Target, the flagellar secretion chaperone FliS from Clostridia: MNNSYRAYMQSQVMTAPKEKLVIMMYDGILRFARGAKEACLRNDIEEANRNLIKAQSIVGELMGSLNFEAGDIAKSLFLLYDYMHRRLIEANVKKDPEIIEEVCGMAAELKEAWQQSLKALKEAPTEADAGG

Starting binder, a nanobody of 118 residues: QVQLVESGGGLVQPGGSLRLSCVASGFTFELVIMNWFRQAPGKEREFVAGVLNDIPFTYYADSVKGRFTVSRDDAKNTVYLQMNSLKPEDTGVYYCKRTDLLRNTDLWGQGTQVTVSS

In silico complex, binder last:
């Protein structure tokens, strides 16, 4: 797990109630992207389109909510989300399940890192532990 | 001119390990995604794993999660794919792909053959 990425996610959690929203957004991307992959594999074009548009919309919301006061990592995350957004558009044009799997991998890692950041905050070490 | 050269493929028994390398030349280190894809005989090319160059953020296809590890060495301009617990299903030609996030351009390597046979 990348330490600067984890530090950024912990910084976003410190601004309170966003923690549930961000996890819901990654879960939404995963749910709709996986639904779209299944639809592509069974050649259900309309269902694939509906799910991919929903996944794209969630990625767009993530891009709009970035805190650029957090420095260069926010720029890198913006470009990562922009890439995910463009890949989802291309996946929808091509109905390509391999592109969807790529975005699922990214979303799953983002969700896991966010969850680890929340876990670390709730389990914040005592002063003795942090002093090490 | 940017070029990608994969290496490290070969023949290995099930349960074995291989380490693939993708060496890049002629590109900047900024804001690049490096992805691994594979193509089995008679199948379409599929995503395996990737890393964002500026932030070492790694991600994986479900089929390889826990067995494969992507890493990079920015000083050598190289991305690695460590493949452990290999299965016959992992057989294929492995390609690395570079995506420049600022220019929105893609570049593919030539591929390296991995064969897992029992």
């Amino acid at each position: 797990m990348n330490n600067s990425y984890r530090a950024y996610m912990q910084s976003q959690v410190m601004t309170a109630p966003k923690e549930k929203l961000v996890i819901m957004m990654y879960d939404g991307i995963l749910r709709f992207a996986r639904g779209a992959k299944e639809a592509c594999l069974r050649n259900d074009i309309e269902e694939a389109n509906r799910n991919l548009i929903k996944a794209q919309s969630i990625v767009g919301e993530l891009m709009g909510s970035l805190n650029f006061e957090a420095g260069d990592i926010a720029k890198s995350l913006f470009l990562l989300y922009d890439y995910m957004h463009r890949r989802l558009i291309e996946a929808n044009v091509k109905k390509d399940p391999e592109i969807i799997e790529e975005v699922c991998g990214m979303a799953a890692e983002l969700k896991e890192a966010w969850q680890q950041s929340l876990k670390a905050l709730k389990e914040a070490p005592t002063e003795a532990d942090a002093g090490g | 001119q940017v070029q990608l050269v994969e290496s490290g493929g070969g023949l290995v028994q099930p349960g074995g390990s291989l380490r693939l390398s993708c060496v890049a030349s002629g590109f900047t280190f900024e804001l690049v995604i490096m992805n691994w894809f594979r193509q089995a005989p008679g199948k379409e090319r599929e995503f395996v794993a990737g890393v964002l160059n500026d932030i070492p953020f790694t991600y994986y296809a479900d089929s390889v999660k826990g067995r494969f590890t992507v890493s990079r060495d920015d000083a050598k301009n190289t991305v690695y794919l460590q493949m452990n617990s290999l299965k016959p299903e992992d057989t294929g030609v492995y390609y690395c792909k570079r995506t420049d996030l600022l220019r929105n351009t893609d570049l593919w390597g030539q591929g390296t053959q991995v064969t897992v046979s029992s």

The site lies on the helices of FliS. Target residues I73, L77, L79, L80, Y83, M106 and L110 offer hydrophobic surface, alongside the small S76 and G105. Charged groups include K75, R86 and R87, and the glutamates E98, E101, E102 and E109. The nanobody meets this surface with all three CDR loops and part of its framework.

Residues are numbered sequentially along each chain, not by an antibody scheme, and every mutation is in the binder. All structures here, and every gain or loss described, are computed estimates rather than measurements.

## Step 1: Y59Q

Binder Y59, in CDR2, lies against target G105 and M106. Replacing it with glutamine is predicted to be severely damaging relative to the starting design, which remains the running best.

The variant has no reliable bound pose, so its contacts cannot be read. Glycine leaves an exposed patch on a helix that a flat ring can cover, and a flexible, polar glutamine probably covers it poorly.

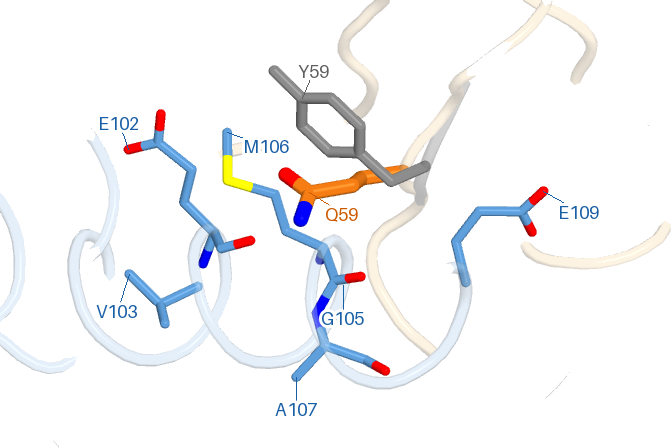
Y59Q, overlaid on the earlier pose near target G105 and M106, with the old side chain in gray, the new one in orange and target residues in blue. The close-ups each come from a single predicted structure, whose polar contacts are dashed; some don't hold up in repeat predictions, and the text doesn't count them.

## Step 2: N35R

Binder N35, in CDR1, hydrogen-bonds to target E102. Arginine here is predicted to be highly damaging and is not kept.

No convincing complex emerges. Although arginine complements glutamate in charge, it is much longer than asparagine and may not fit a space suited to a short hydrogen bond.

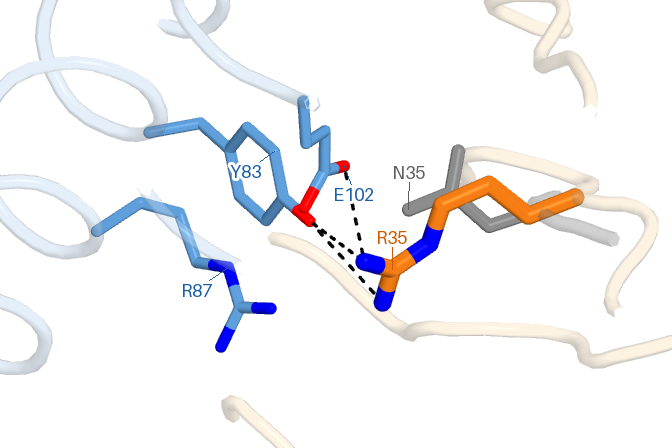
N35R with target Y83, R87 and E102.

## Step 3: Y59S

This mutation puts serine in place of the binder tyrosine that covers target G105 and M106. The change is predicted to be very damaging, and Y59 stays.

Again the binder cannot be placed with confidence. Serine offers a hydroxyl but little bulk, which suggests that a polar group cannot stand in for the ring.

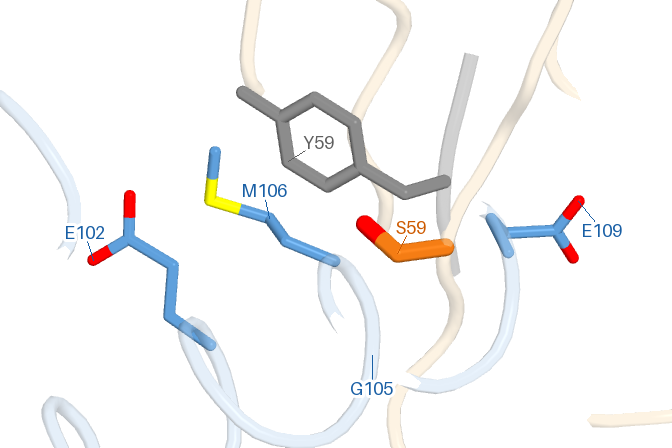
Y59S with target E102, G105, M106 and E109.

## Step 4: K97Q

Binder K97, in CDR3, sits near target R87, so two positive charges are close together. Swapping it for neutral glutamine is predicted to be strongly damaging, and the running best is unchanged.

The variant has no dependable pose. The contacts do not explain this, since removing a repulsion would ordinarily help. The lysine may have a role that its one unfavorable neighbor does not reveal.

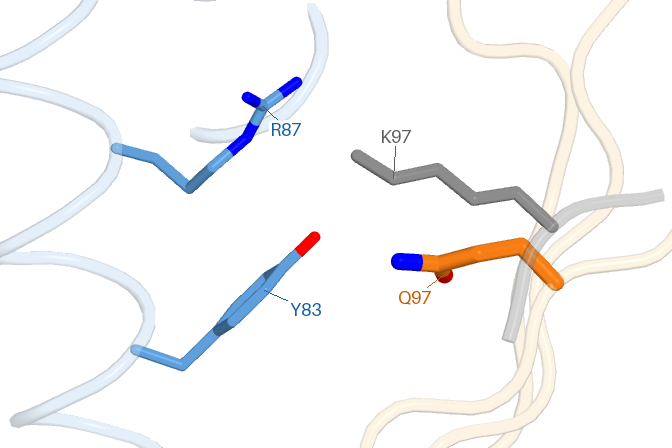
K97Q with target Y83 and R87.

## Step 5: P56I

Binder P56, in CDR2, touches N2 near the target's amino terminus. Isoleucine in its place is predicted to be seriously damaging, so proline is retained.

No clear binding arrangement is found. Proline restricts the backbone, and it may matter more for shaping CDR2 than for its own contact.

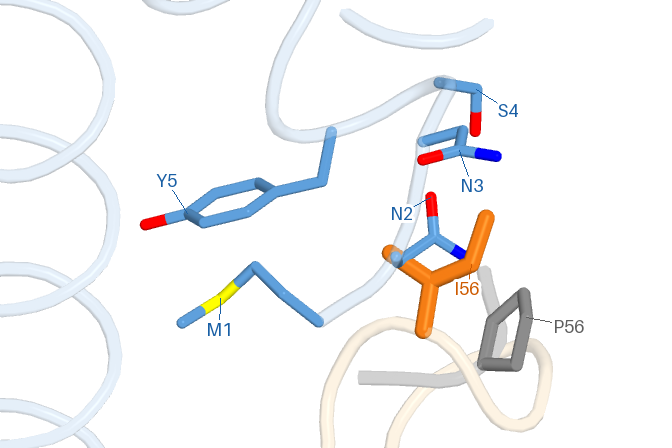
P56I, overlaid on the earlier pose, with target residues M1 through Y5.

## Step 6: L102A

Binder L102, in CDR3, rests on target L79. Trimming it to alanine is predicted to be advantageous, and this variant becomes the running best.

A102 makes no consistent contact with the target, so the contacts do not account for the gain. Binder L31 and L101 also reach target L79 in the starting design, which may make a third leucine there dispensable.

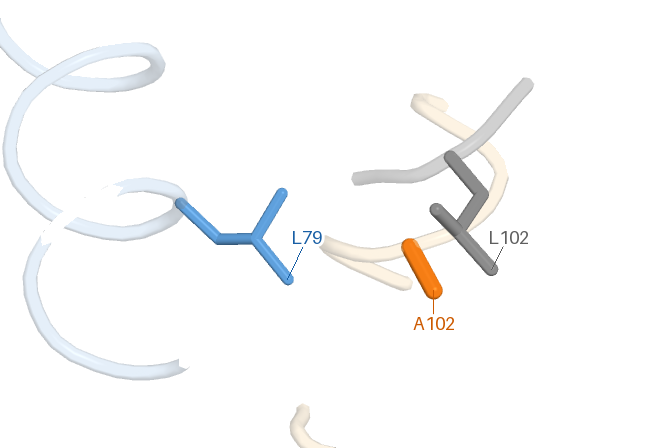
L102A with target L79.

## Step 7: I33N/A102Q

Binder I33, in CDR1, presses against target Y83, while binder A102 has no regular partner. Together, the two polar substitutions are predicted to be severely damaging. Neither is carried forward.

The model cannot settle on a pose. Losing a hydrophobic partner for target Y83 is a plausible cause, but the mutations arrive together and neither can be blamed alone.

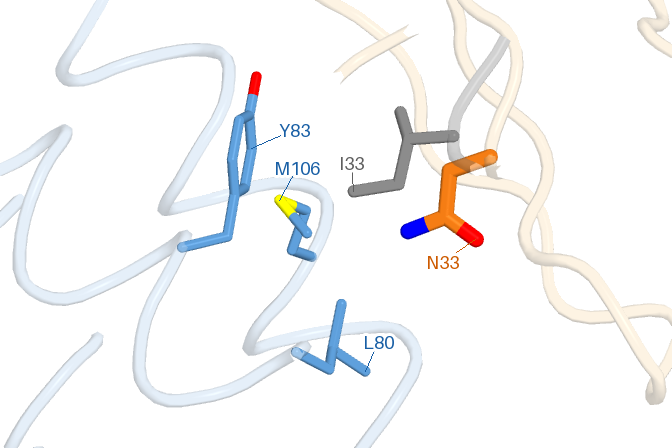
I33N, overlaid on the earlier pose, with target L80, Y83 and M106.

## Step 8: L101K

Binder L101, in CDR3, contacts both L79 and Y83 of the target. A lysine at this position is predicted to be highly damaging, and the leucine stays.

There is no trustworthy pose to inspect. The likely cost is that a charge replaces a branched hydrocarbon against a largely nonpolar patch, where it would shed water with little compensation.

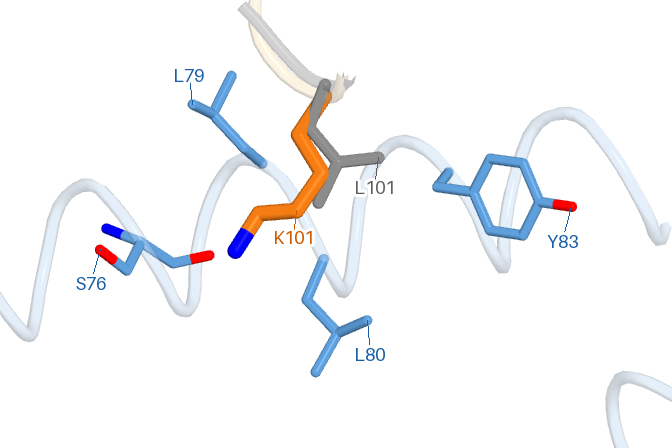
L101K, overlaid on the earlier pose, with target S76, L79, L80 and Y83.

## Step 9: I33L

Binder I33, the CDR1 partner of target Y83, changes to its isomer leucine. This is predicted to be advantageous, and I33L joins L102A in the running best.

L33 keeps the contact with target Y83 and also reaches M106. Moving the branch one carbon away from the backbone probably improves the fit while preserving hydrophobic character.

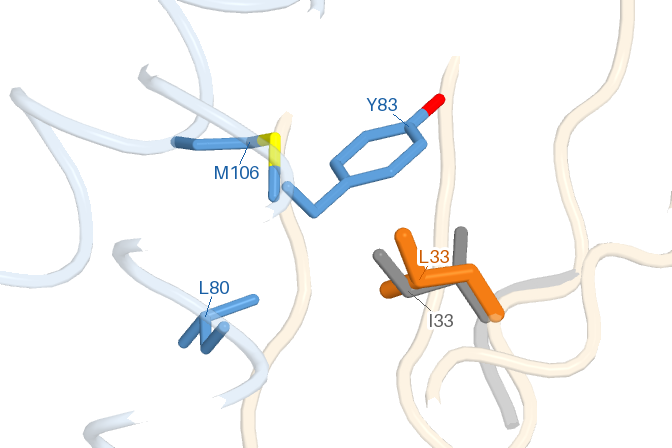
I33L with target L80, Y83 and M106.

## Step 10: I55T

In the running best, binder I55 of CDR2 only grazes target I73. Threonine here is predicted to be very damaging and is dropped.

The binder shifts its pose, and T55 lies against target E109 instead. Even a light hydrophobic contact may help locate this loop, a job that the smaller, more polar threonine seems to do poorly.

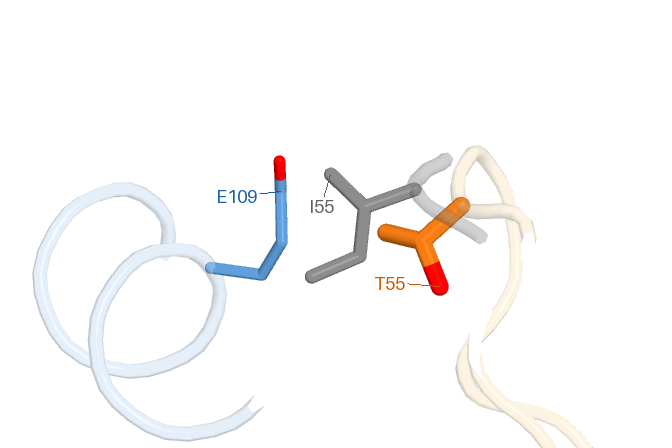
I55T with target E109, the old binder overlaid on the new pose.

## Step 11: L31I

Binder L31, in CDR1, now touches target S76 and L79. The switch to isoleucine is predicted to be advantageous, so the running best becomes L31I/I33L/L102A.

I31 keeps target L79 and gives up S76. The contacts offer no clear reason for the gain, though branching close to the backbone may suit the loop's local shape.

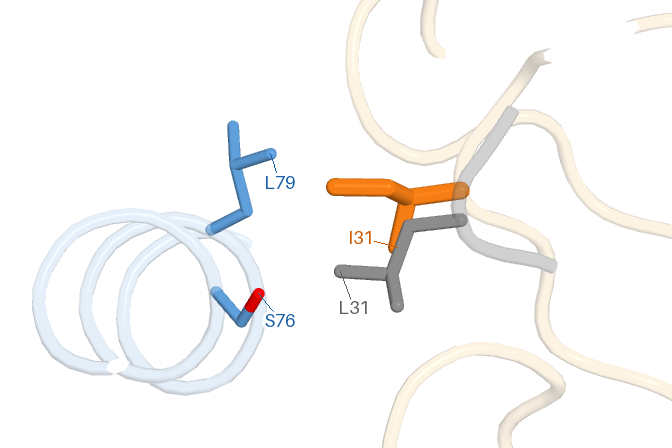
L31I with target S76 and L79.

## Step 12: Y59F

Binder Y59 still covers target G105 and M106, and phenylalanine removes only its hydroxyl. The mutation is predicted to be damaging, though less so than glutamine or serine, and it is not adopted.

F59 contacts the same two residues, but binder L33 loses touch with target M106. The ring seems to do much of the work, while the hydroxyl may fine-tune its position. No specific hydrogen bond is evident to confirm that.

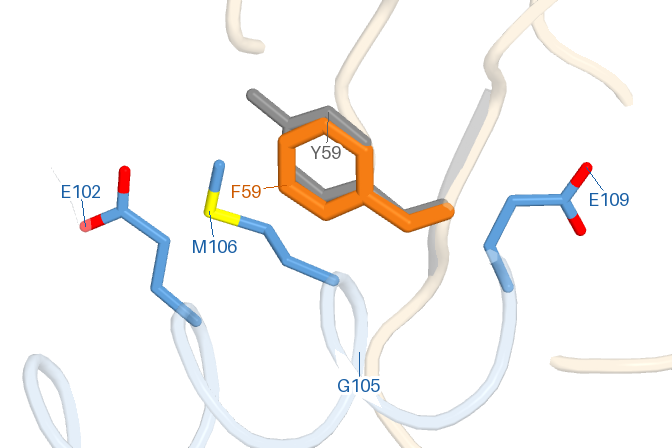
Y59F with target E102, G105, M106 and E109.

## Step 13: D54Y

Binder D54, in CDR2, forms a hydrogen bond with target S76. Introducing tyrosine is predicted to be strongly damaging, which leaves the running best as it is.

Y54 lies against target D72, I73 and S76, and binder I31 gains a contact with S76, but the hydrogen bond is gone. The added packing apparently cannot replace a short, well-placed polar interaction.

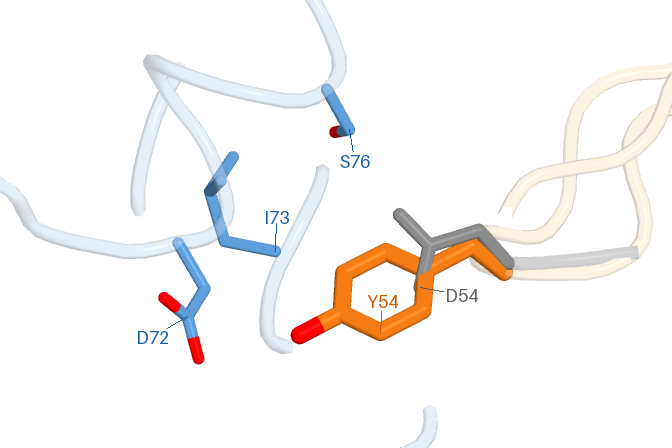
D54Y with target D72, I73 and S76.

## Step 14: I55F/A102E

Binder I55 rests on target I73, and binder A102 just brushes target L79. The double mutation is predicted to be advantageous, and both changes enter the running best.

F55 spreads across target I73, S76 and L77. Binder E102 forms a salt bridge with target K75 and lies against L79, while binder L33 loses its contact with target M106. Broader hydrophobic coverage and the new charge pair are both plausible contributors, but neither is tested alone.

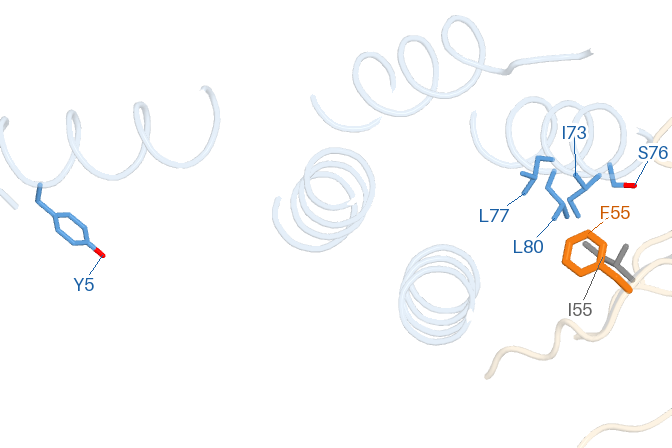
I55F with target Y5, I73, S76, L77 and L80.

## Step 15: Y59I

Isoleucine now replaces the binder tyrosine over target G105 and M106. This is predicted to be severely damaging, and Y59 is retained.

The variant yields no credible pose. Hydrophobicity alone appears insufficient: of the four replacements at this position, only aromatic phenylalanine preserves a confident complex.

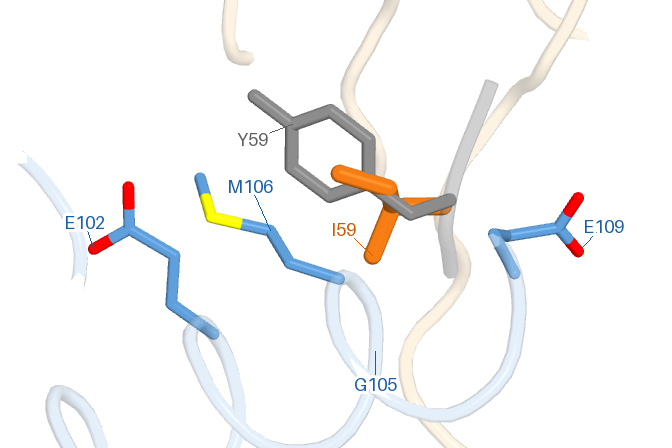
Y59I with target E102, G105, M106 and E109.

## The final design and its target

The best design overall carries L31I/I33L/I55F/L102E. It is predicted to be a large improvement on the start, and its interface is modelled with confidence.

Final sequence: QVQLVESGGGLVQPGGSLRLSCVASGFTFEIVLMNWFRQAPGKEREFVAGVLNDFPFTYYADSVKGRFTVSRDDAKNTVYLQMNSLKPEDTGVYYCKRTDLERNTDLWGQGTQVTVSS

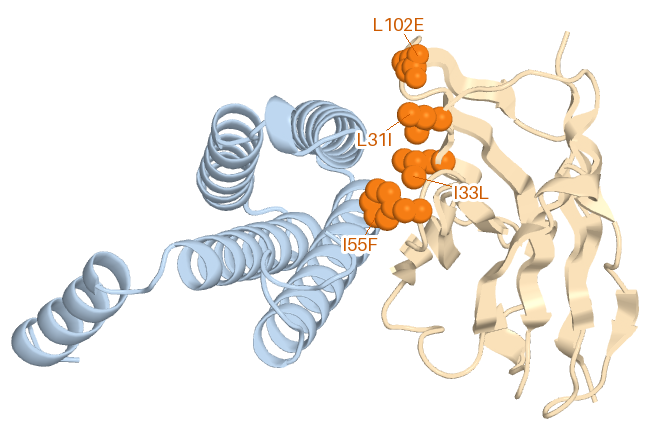
The whole final complex, with the target in pale blue, the binder in pale orange and side chains that differ from the start as orange spheres.

The predictions favor well-fitted hydrophobic side chains along the target helices. Binder I31 and L101 cover target L79, and binder L33 meets target L80 and Y83. Binder F57, never varied, spans target L80, M106, E109 and L110. Over target G105 and M106, binder position 59 needs an aromatic ring, preferably tyrosine.

Among the polar contacts, the predictions favor short hydrogen-bonding residues: binder N35 for target E102 and binder D54 for target S76. They also favor keeping binder P56 and K97, and adding binder F55 and E102 as a pair, facing target I73/L77 and K75 respectively.

The changes to avoid, by these estimates, are polar or charged substitutions at the hydrophobic contacts of binder positions 55, 59 and 101, and bulky replacements for the short hydrogen-bonding residues. Extra contact or a seemingly better charge match is not enough when the side chain does not fit.